# An antibody Fv against a sigma-70 region 2 domain

The surface we are looking at is mostly helical. One helix offers charged side chains followed by tyrosines, a valine and a leucine, and then runs into a short turn. A second helical stretch adds polar and nonpolar groups alongside. This surface belongs to an RNA polymerase sigma-70 region 2 domain-containing protein from Streptosporangiaceae, and our sequence may be just one domain of it.

Here is the target: MEADSRFAEFVAERGDALLRYGYVLAGNPHDAADLVQEALLKLRAAWPRVRLKENPESYARTTMARLHIAAWRLRRREQPACPVGDEMYVIDLSKIE

And here is the starting antibody Fv: VH: QVQLQQPGAELVKPGTSMKLSCKASGYTFTDEAMHWVKQRPGQGLEWIGMILPKFGFTKYNENFKSKATLTVDKSSSTAYMQFSSLTSEDSAVYYCVRENLSQDGSSGGFDYWGQGTTLTVSS VL: DIVLTQSPASLAVSLGQRATISCRASESLLGIYYYYLHWYQQKPGQPPKLLIFRVSNLASGIPVRFSGSGSRTDFTLTINPVEADDVATYYCHQSTEYPSTFGSGTKLEIK

Structure prediction before any mutation:
Amino acid sequence: MEADSRFAEFVAERGDALLRYGYVLAGNPHDAADLVQEALLKLRAAWPRVRLKENPESYARTTMARLHIAAWRLRRREQPACPVGDEMYVIDLSKIE
Amino acid sequence: QVQLQQPGAELVKPGTSMKLSCKASGYTFTDEAMHWVKQRPGQGLEWIGMILPKFGFTKYNENFKSKATLTVDKSSSTAYMQFSSLTSEDSAVYYCVRENLSQDGSSGGFDYWGQGTTLTVSS
Amino acid sequence: DIVLTQSPASLAVSLGQRATISCRASESLLGIYYYYLHWYQQKPGQPPKLLIFRVSNLASGIPVRFSGSGSRTDFTLTINPVEADDVATYYCHQSTEYPSTFGSGTKLEIK
Repeated sequence: MEADSRFAEFVAERGDALLRYGYVLAGNPHDAADLVQEALLKLRAAWPRVRLKENPESYARTTMARLHIAAWRLRRREQPACPVGDEMYVIDLSKIE
Repeated sequence: QVQLQQPGAELVKPGTSMKLSCKASGYTFTDEAMHWVKQRPGQGLEWIGMILPKFGFTKYNENFKSKATLTVDKSSSTAYMQFSSLTSEDSAVYYCVRENLSQDGSSGGFDYWGQGTTLTVSS
Repeated sequence: DIVLTQSPASLAVSLGQRATISCRASESLLGIYYYYLHWYQQKPGQPPKLLIFRVSNLASGIPVRFSGSGSRTDFTLTINPVEADDVATYYCHQSTEYPSTFGSGTKLEIK
């Protein structure tokens, strides 16, 4: 109960900022919302450790960046014809590891 | 106090490459986005692109993707825009601009601007 | 690309009166919760300065005589009362989708 309350407070305080961060990565509202939702699920699972030893917002941002790059790699392998200007963003994969 | 320091002016010849710098201070460089904006004399503002310094993630305006490359040096808190093959059409003021993603991270606006570098490409 | 159309291109207003500047977007600026529509003031020889973010929120240090309103595609910057220090060019800006775009500007003068 205490951990759930503290997590809910974090989401209430920082959720809108995390959504904007998702926009910066994804470039559209729907994918941004999906990134944020998935990152918050992972943060919730890691909450006891991250709250005590790390920065929750930094964790969520890093998670969103990693999720975005993993999805980009999957789309490349499946070869979807994506006309969303694949040259509009470039991610340096060497910095994700 | 947030500051973005840019050189005031650069004079270059057509066909050259060059790199404009933007040194950030007064905030955690890797927590915010850095954008670049072009303004020709007496004209409006044109967004060039952005970089997330922490990851080197970039987005470009299609009109600039073959002209400009955005990079950062995290150890010196400096953002760079590299031009390729300059022409007289590239003569303008170029601003580096911060987007606040950390304090009021839902803003989406450009809260701090460099003073701008006036680039003159002259034969 | 989202086109932002500002009107008027120039505006002359007496000191103490109200100035109203319009910005119309070619598509809705709504994200999930917010319209990412912003206003800047630019004086000659200076960079733009953020006045208002997300339609109606005053940036730090901006006087309350500046206000913004609107939704979807139609947005307004209001200056009331106009003071001599307000002589400048005003730009709207959207950051809802890439490429981020600006309006063509509205020049405010005192008559």

Every structure and every verdict on binding is a prediction drawn from a modelled interface, with nothing measured. Binder residues carry HC for the heavy chain or LC for the light chain, and unlabelled residues are the target's. Numbering runs sequentially along each chain, without an antibody numbering scheme. Each round is built on, and compared with, the best design so far, which we call the current lead.

## The CDR3 loops and the patch around Asp16

We begin with HC serine 107 to tyrosine, at a CDR-H3 position with no steady hold on the target. The modelled interaction gets weaker, so we keep the starting design. The new ring lies against Asp16 and Arg20, but the pose shifts, and although LC Ser95 gains a hydrogen bond to Arg20, HC Phe57 leaves Ile91. Perhaps the ring crowds a patch the light chain already occupies.

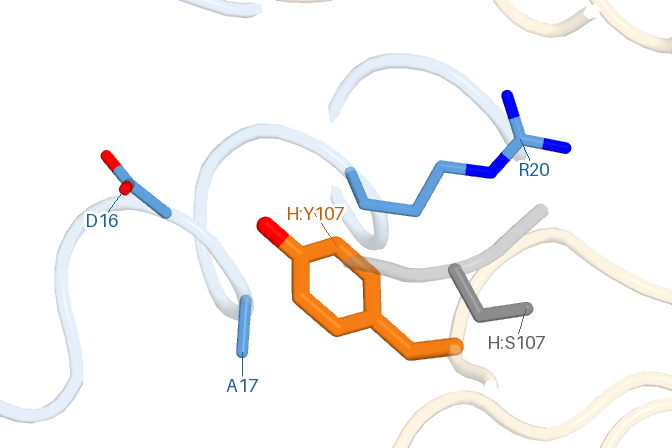
HC serine 107 to tyrosine near target Asp16, Ala17 and Arg20, with the old binder laid onto the new pose, the old side chain gray, the new one orange and target residues blue. Only one of the repeated predictions is pictured each time, with dashes for its possible hydrogen bonds; only those that persist from model to model count as bonds in the text.

Round two takes LC proline 99 to methionine in CDR-L3, where the proline also lacks a lasting target contact. This is predicted to destabilize the complex, and we drop it. The binder settles into a different pose, with the methionine just grazing Glu54. Proline restricts the backbone, so it may be shaping this loop for its neighbours.

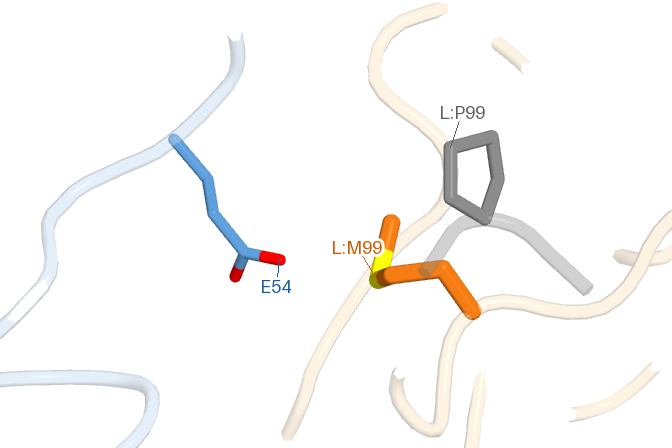
LC proline 99 to methionine near target Glu54, with the old binder laid onto the new pose.

Next comes LC tyrosine 34 to tryptophan in CDR-L1. The tyrosine rests against Asp16 and hydrogen bonds to it. The modelled interaction is essentially unchanged, and the current lead stands. Tryptophan keeps the packing without the hydrogen bond, while the pose shifts and HC Phe57 loses Ile91. Its broader ring may make up for the missing polar contact.

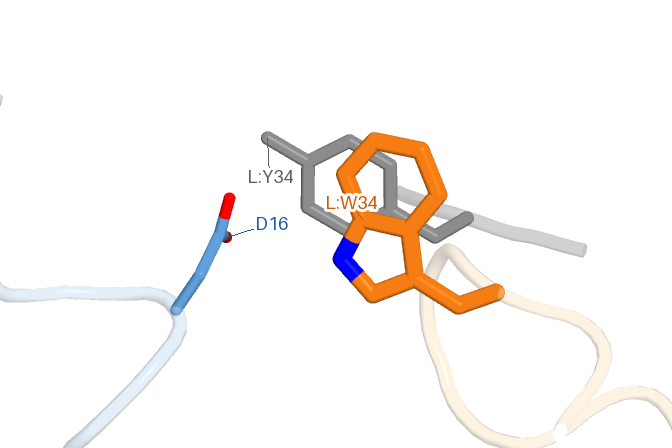
LC tyrosine 34 to tryptophan beside target Asp16.

## Polar contacts and the edge at Leu19

Round four pairs HC aspartate 31 to asparagine with LC tyrosine 98 to phenylalanine. The aspartate, in CDR-H1, hydrogen bonds through its backbone to Arg61. The tyrosine, in CDR-L3, hydrogen bonds to the backbone of Val24 and sits against Gly27. The modelled interaction gets much weaker, and both mutations are discarded. No reliable pose emerges. Losing a negative charge near an arginine could matter, as could losing the hydroxyl, but this round cannot separate them.

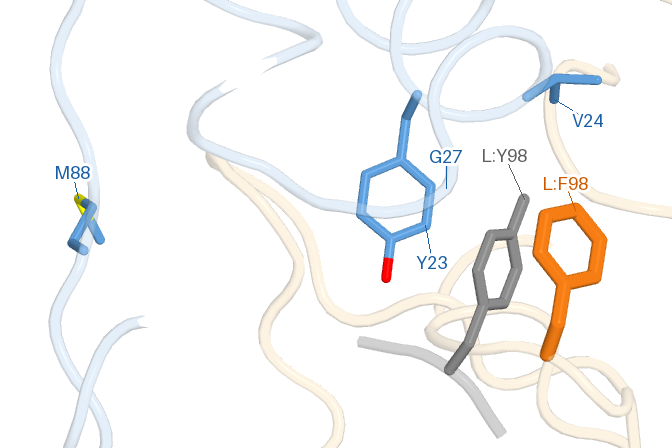
LC tyrosine 98 to phenylalanine, with target Tyr23, Val24, Gly27 and Met88.

Now we combine HC glutamate 99 to threonine with LC tyrosine 33 to tryptophan. The glutamate forms a salt bridge from CDR-H3 to Arg20, and the tyrosine, in CDR-L1, leans on Leu19. Together they are predicted to destabilize the complex severely, so neither stays. The binder cannot be placed with confidence. Threonine is short and uncharged and cannot make that salt bridge, though the bulkier tryptophan may share the blame.

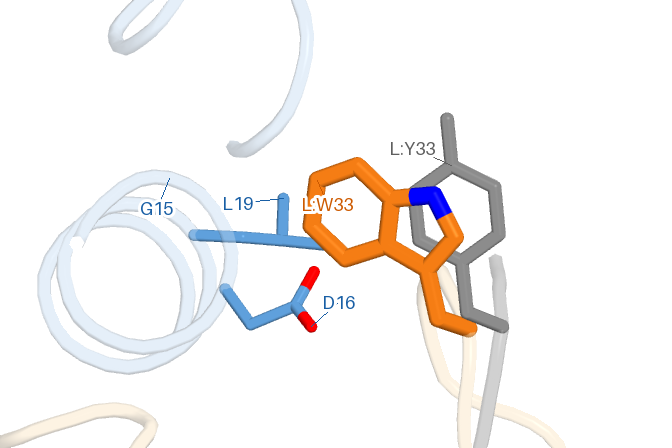
LC tyrosine 33 to tryptophan near target Gly15, Asp16 and Leu19, with the variant laid onto the earlier design's pose.

Round six changes LC tyrosine 33 to valine, again at the residue touching Leu19. The modelled interaction gets stronger, and this becomes the current lead. Valine still reaches Leu19, and across the interface HC Phe57 trades Ile91 for Ile69. A compact nonpolar group seems to be enough against this leucine, and it may let the Fv seat a little differently.

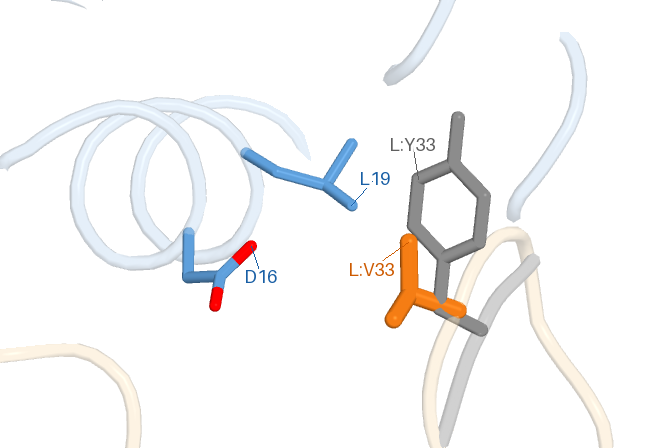
LC tyrosine 33 to valine beside target Asp16 and Leu19.

## Around Arg14, Arg20 and Val24

With LC Val33 in place, we try HC serine 102 to valine in CDR-H3, where the serine's backbone hydrogen bonds to Arg14. The prediction is a far weaker interaction, and the serine stays. Valine preserves that bond and adds packing on Arg61, while HC Phe57 loses Ile69. These contacts hardly explain so large a drop. A branched, greasy side chain may suit the loop's shape or its charged surroundings poorly.

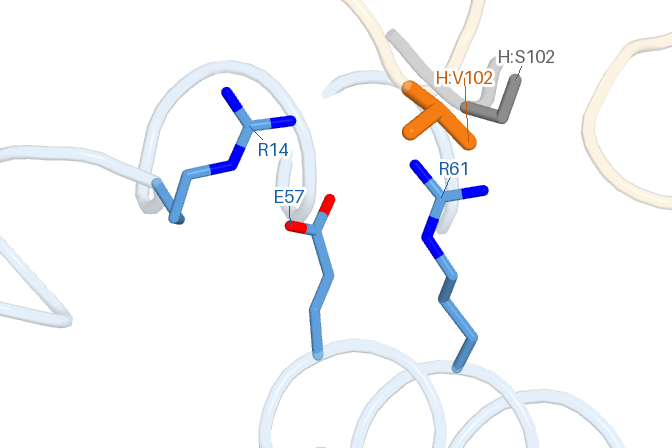
HC serine 102 to valine among target Arg14, Glu57 and Arg61.

Round eight makes LC tyrosine 34 to phenylalanine and LC tyrosine 36 to isoleucine, both in CDR-L1. The first tyrosine packs and hydrogen bonds at Asp16, and the second lies against Arg20 and Tyr23. The modelled interaction weakens sharply, so the current lead holds. There is no trustworthy pose to inspect. Since tryptophan at LC 34 manages without the Asp16 hydrogen bond, we might suspect the loss of the ring at LC 36, but neither mutation is tested alone.

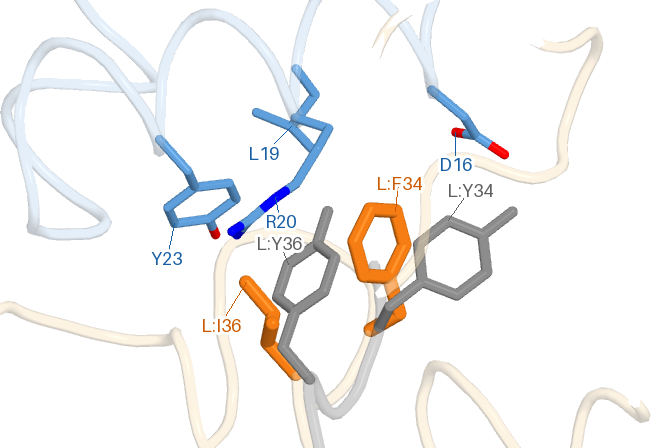
LC tyrosine 34 to phenylalanine and LC tyrosine 36 to isoleucine, with target Asp16, Leu19, Arg20 and Tyr23.

We return to the salt bridge with Arg20, making HC glutamate 99 to glutamine on its own. It is predicted to destabilize the complex greatly, and we keep the glutamate. Once more, no convincing pose appears. Glutamine has nearly the same size and shape but no charge, so the negative charge is very likely what counts. That also fits the earlier result with threonine.

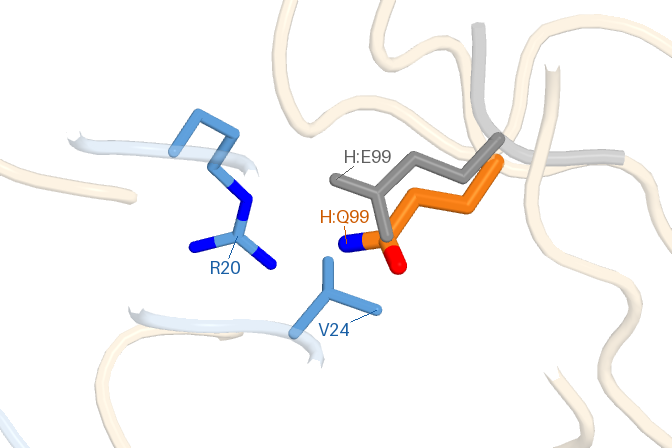
HC glutamate 99 to glutamine near target Arg20 and Val24, with the variant laid onto the earlier design's pose.

Round ten isolates LC tyrosine 98 to phenylalanine. In the current lead, this tyrosine packs against Val24 and Gly27 and hydrogen bonds to the backbone of each. The modelled interaction gets weaker, and tyrosine remains. Phenylalanine keeps the packing but neither hydrogen bond, and fresh contacts from HC Met50 to Val24 and from HC Phe57 to Tyr89 and Ile91 do not compensate. The hydroxyl probably helps fix the ring at the end of the helix. The drop is milder than in round four, which hints that HC Asp31 matters too, although the background designs differ.

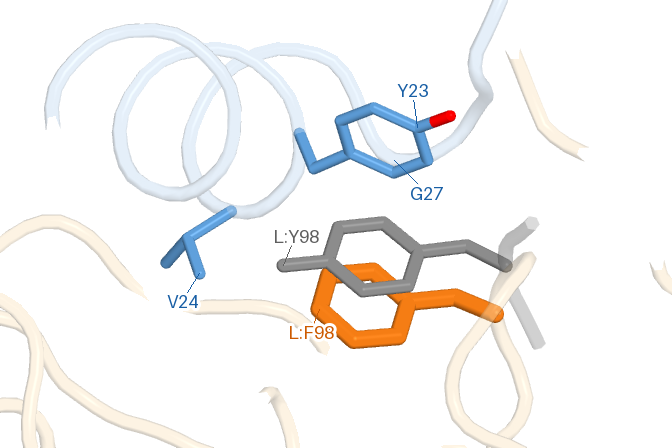
LC tyrosine 98 to phenylalanine, with target Tyr23, Val24 and Gly27.

## From Leu25 to the turn at Pro29

Round eleven joins HC phenylalanine 57 to leucine with LC glutamate 97 to tyrosine. The phenylalanine, in CDR-H2, touches Leu25, His68 and Ile69, and the glutamate, in CDR-L3, rests on Asn28. The pair is predicted to stabilize the complex, and we carry both into a new current lead.

Leucine keeps Leu25 and Ile69 but gives up His68. HC Lys59 now hydrogen bonds to that histidine and to the backbone of Leu25, and HC Met50 meets Val24. The new tyrosine covers both Asn28 and Pro29. Plausibly the smaller leucine makes room for the lysine while the aromatic ring suits the proline, but we cannot divide the credit.

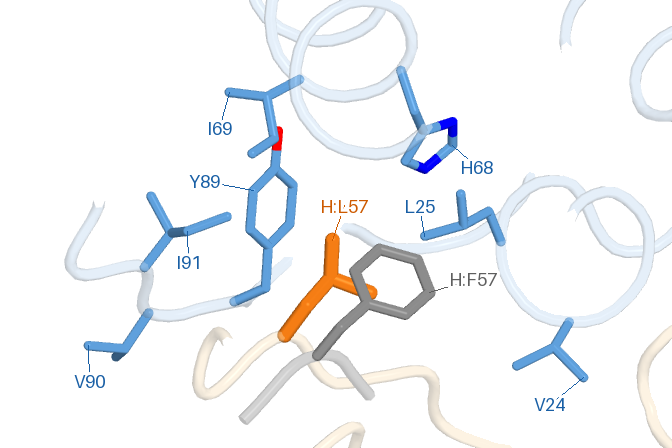
HC phenylalanine 57 to leucine, with target Val24, Leu25, His68, Ile69 and Ile91 among the residues drawn.

Next are LC isoleucine 32 to tyrosine and LC serine 95 to lysine. The isoleucine, in CDR-L1, nestles against Leu19, Pro29 and Ala33, with a backbone hydrogen bond to Tyr23. The serine, in CDR-L3, hydrogen bonds to Arg20 through both backbone and side chain. The modelled interaction becomes far weaker, and we take neither mutation. The binder adopts another pose, with the tyrosine among the target's Asp31, Leu35, His68, Ala71 and Arg75, and the lysine at Gly27 and Asn28. The ring may be too large for its original niche, or the lysine may be repelled by Arg20.

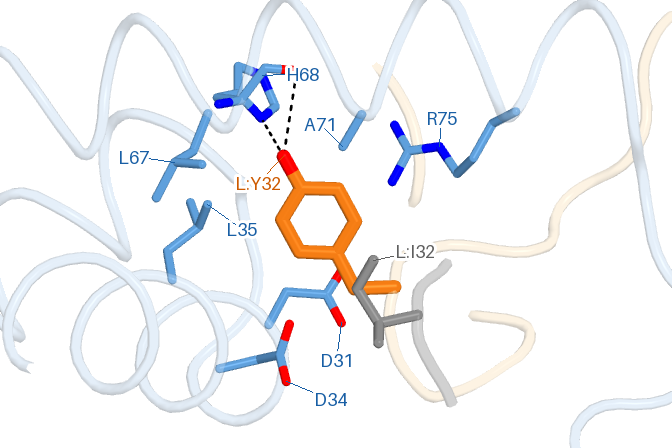
LC isoleucine 32 to tyrosine near target Asp31, Leu35, His68, Ala71 and Arg75, with the old binder laid onto the new pose.

Round thirteen makes LC isoleucine 32 to leucine, in that same niche, along with LC tyrosine 97 to leucine, at the ring covering Asn28 and Pro29. The modelled interaction gets weaker, leaving the current lead in place. LC Leu32 keeps Leu19 and Pro29 but loses Ala33 and the bond to Tyr23, while LC Leu97 only brushes Gly27. LC Thr96 also slips off Pro29, and HC Lys59 stops packing against His68. Shape seems to matter beyond greasiness around this turn, though either mutation could be responsible.

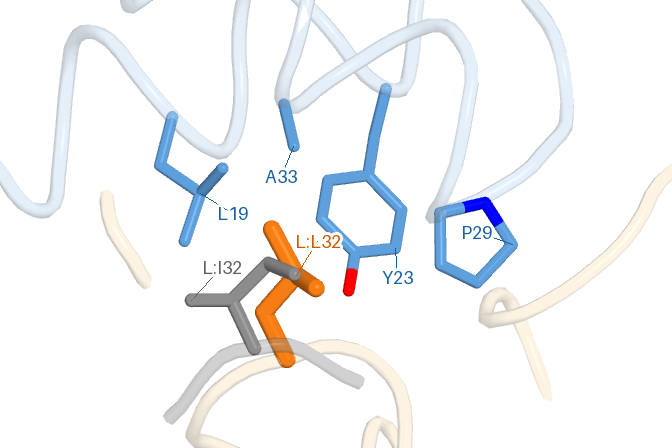
LC isoleucine 32 to leucine among target Leu19, Tyr23, Pro29 and Ala33.

Staying in CDR-L1, we make LC glycine 31 to histidine and LC tyrosine 36 to proline. The glycine lightly touches Tyr23 and Pro29, and the tyrosine lies on Arg20 and Tyr23. A large destabilization is predicted, so both are set aside. The model finds no dependable pose. Histidine adds bulk where there was no side chain, while proline removes the aromatic ring and constrains the backbone. Either could distort the loop.

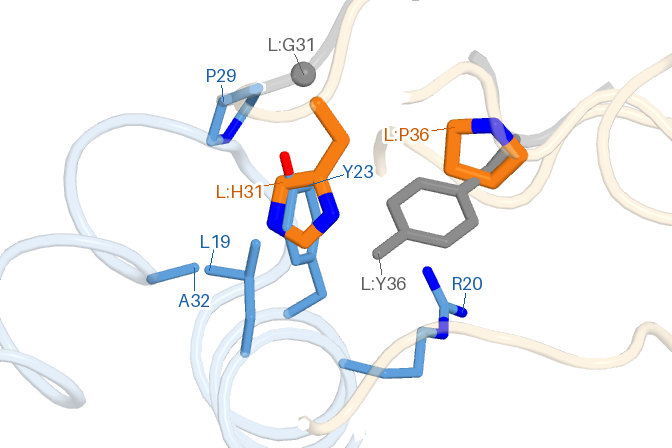
LC glycine 31 to histidine and LC tyrosine 36 to proline near target Leu19, Arg20, Tyr23, Pro29 and Ala32, with the variant laid onto the earlier design's pose.

Round fifteen is LC threonine 96 to phenylalanine, at a CDR-L3 residue that sits against Pro29. This weakens the modelled interaction, and we keep the threonine. The ring retains Pro29 and adds Tyr23, so the contacts alone do not account for the loss. It may be a tight fit in a spot that other light-chain residues already surround.

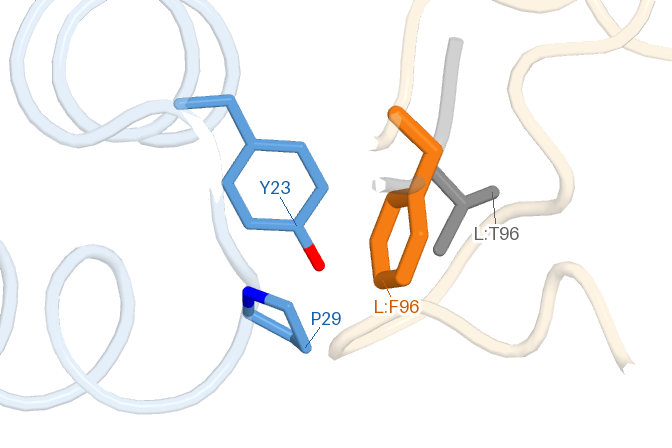
LC threonine 96 to phenylalanine beside target Tyr23 and Pro29.

## The whole interface

The best design overall comes from round eleven and carries LC tyrosine 33 to valine, HC phenylalanine 57 to leucine and LC glutamate 97 to tyrosine. Its modelled interaction is much stronger than the starting design's, though confidence in the interface is only moderate.

Here is its sequence: VH: QVQLQQPGAELVKPGTSMKLSCKASGYTFTDEAMHWVKQRPGQGLEWIGMILPKFGLTKYNENFKSKATLTVDKSSSTAYMQFSSLTSEDSAVYYCVRENLSQDGSSGGFDYWGQGTTLTVSS VL: DIVLTQSPASLAVSLGQRATISCRASESLLGIVYYYLHWYQQKPGQPPKLLIFRVSNLASGIPVRFSGSGSRTDFTLTINPVEADDVATYYCHQSTYYPSTFGSGTKLEIK

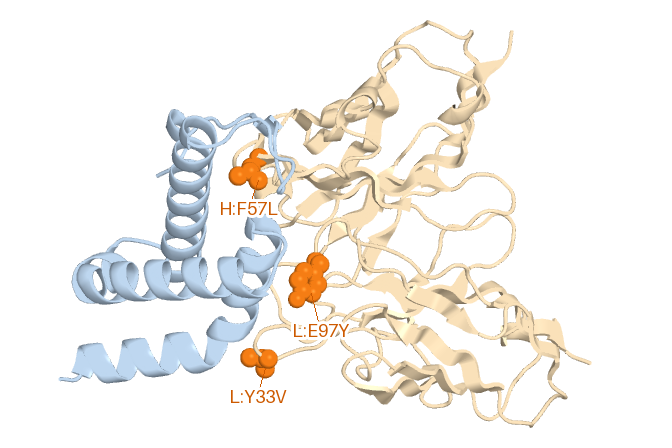
The whole final complex, with the target pale blue, the binder pale orange and the side chains that differ from the start as orange spheres.

## What this target wants from a binder

Above all, the predictions favor a negative charge at HC 99 facing Arg20, with LC Ser95 and LC Tyr36 around the same arginine. At Val24 and Gly27 they favor tyrosine at LC 98, hydroxyl included. At Asp16, either tyrosine or tryptophan serves at LC 34.

For the nonpolar patches, they favor modest aliphatic side chains: valine at LC 33 against Leu19, and isoleucine at LC 32 between Leu19, Pro29 and Ala33, though the latter is only tested in pairs. Leucine at HC 57, against Leu25 and Ile69, and tyrosine at LC 97, over Asn28 and Pro29, are favored as a combination. HC Leu52 and HC Leu101 cover Tyr21 and Val24, HC Phe55 covers Thr62 and Ala65, and HC Lys59 reaches His68, but none of these is varied.

The predictions argue against neutralizing HC Glu99, replacing LC Pro99 with methionine, putting valine at HC 102, or adding rings at HC 107 or LC 96. Those last three mutations each add a contact and still weaken the modelled interaction, so on this surface the predictions favor a good fit over extra bulk.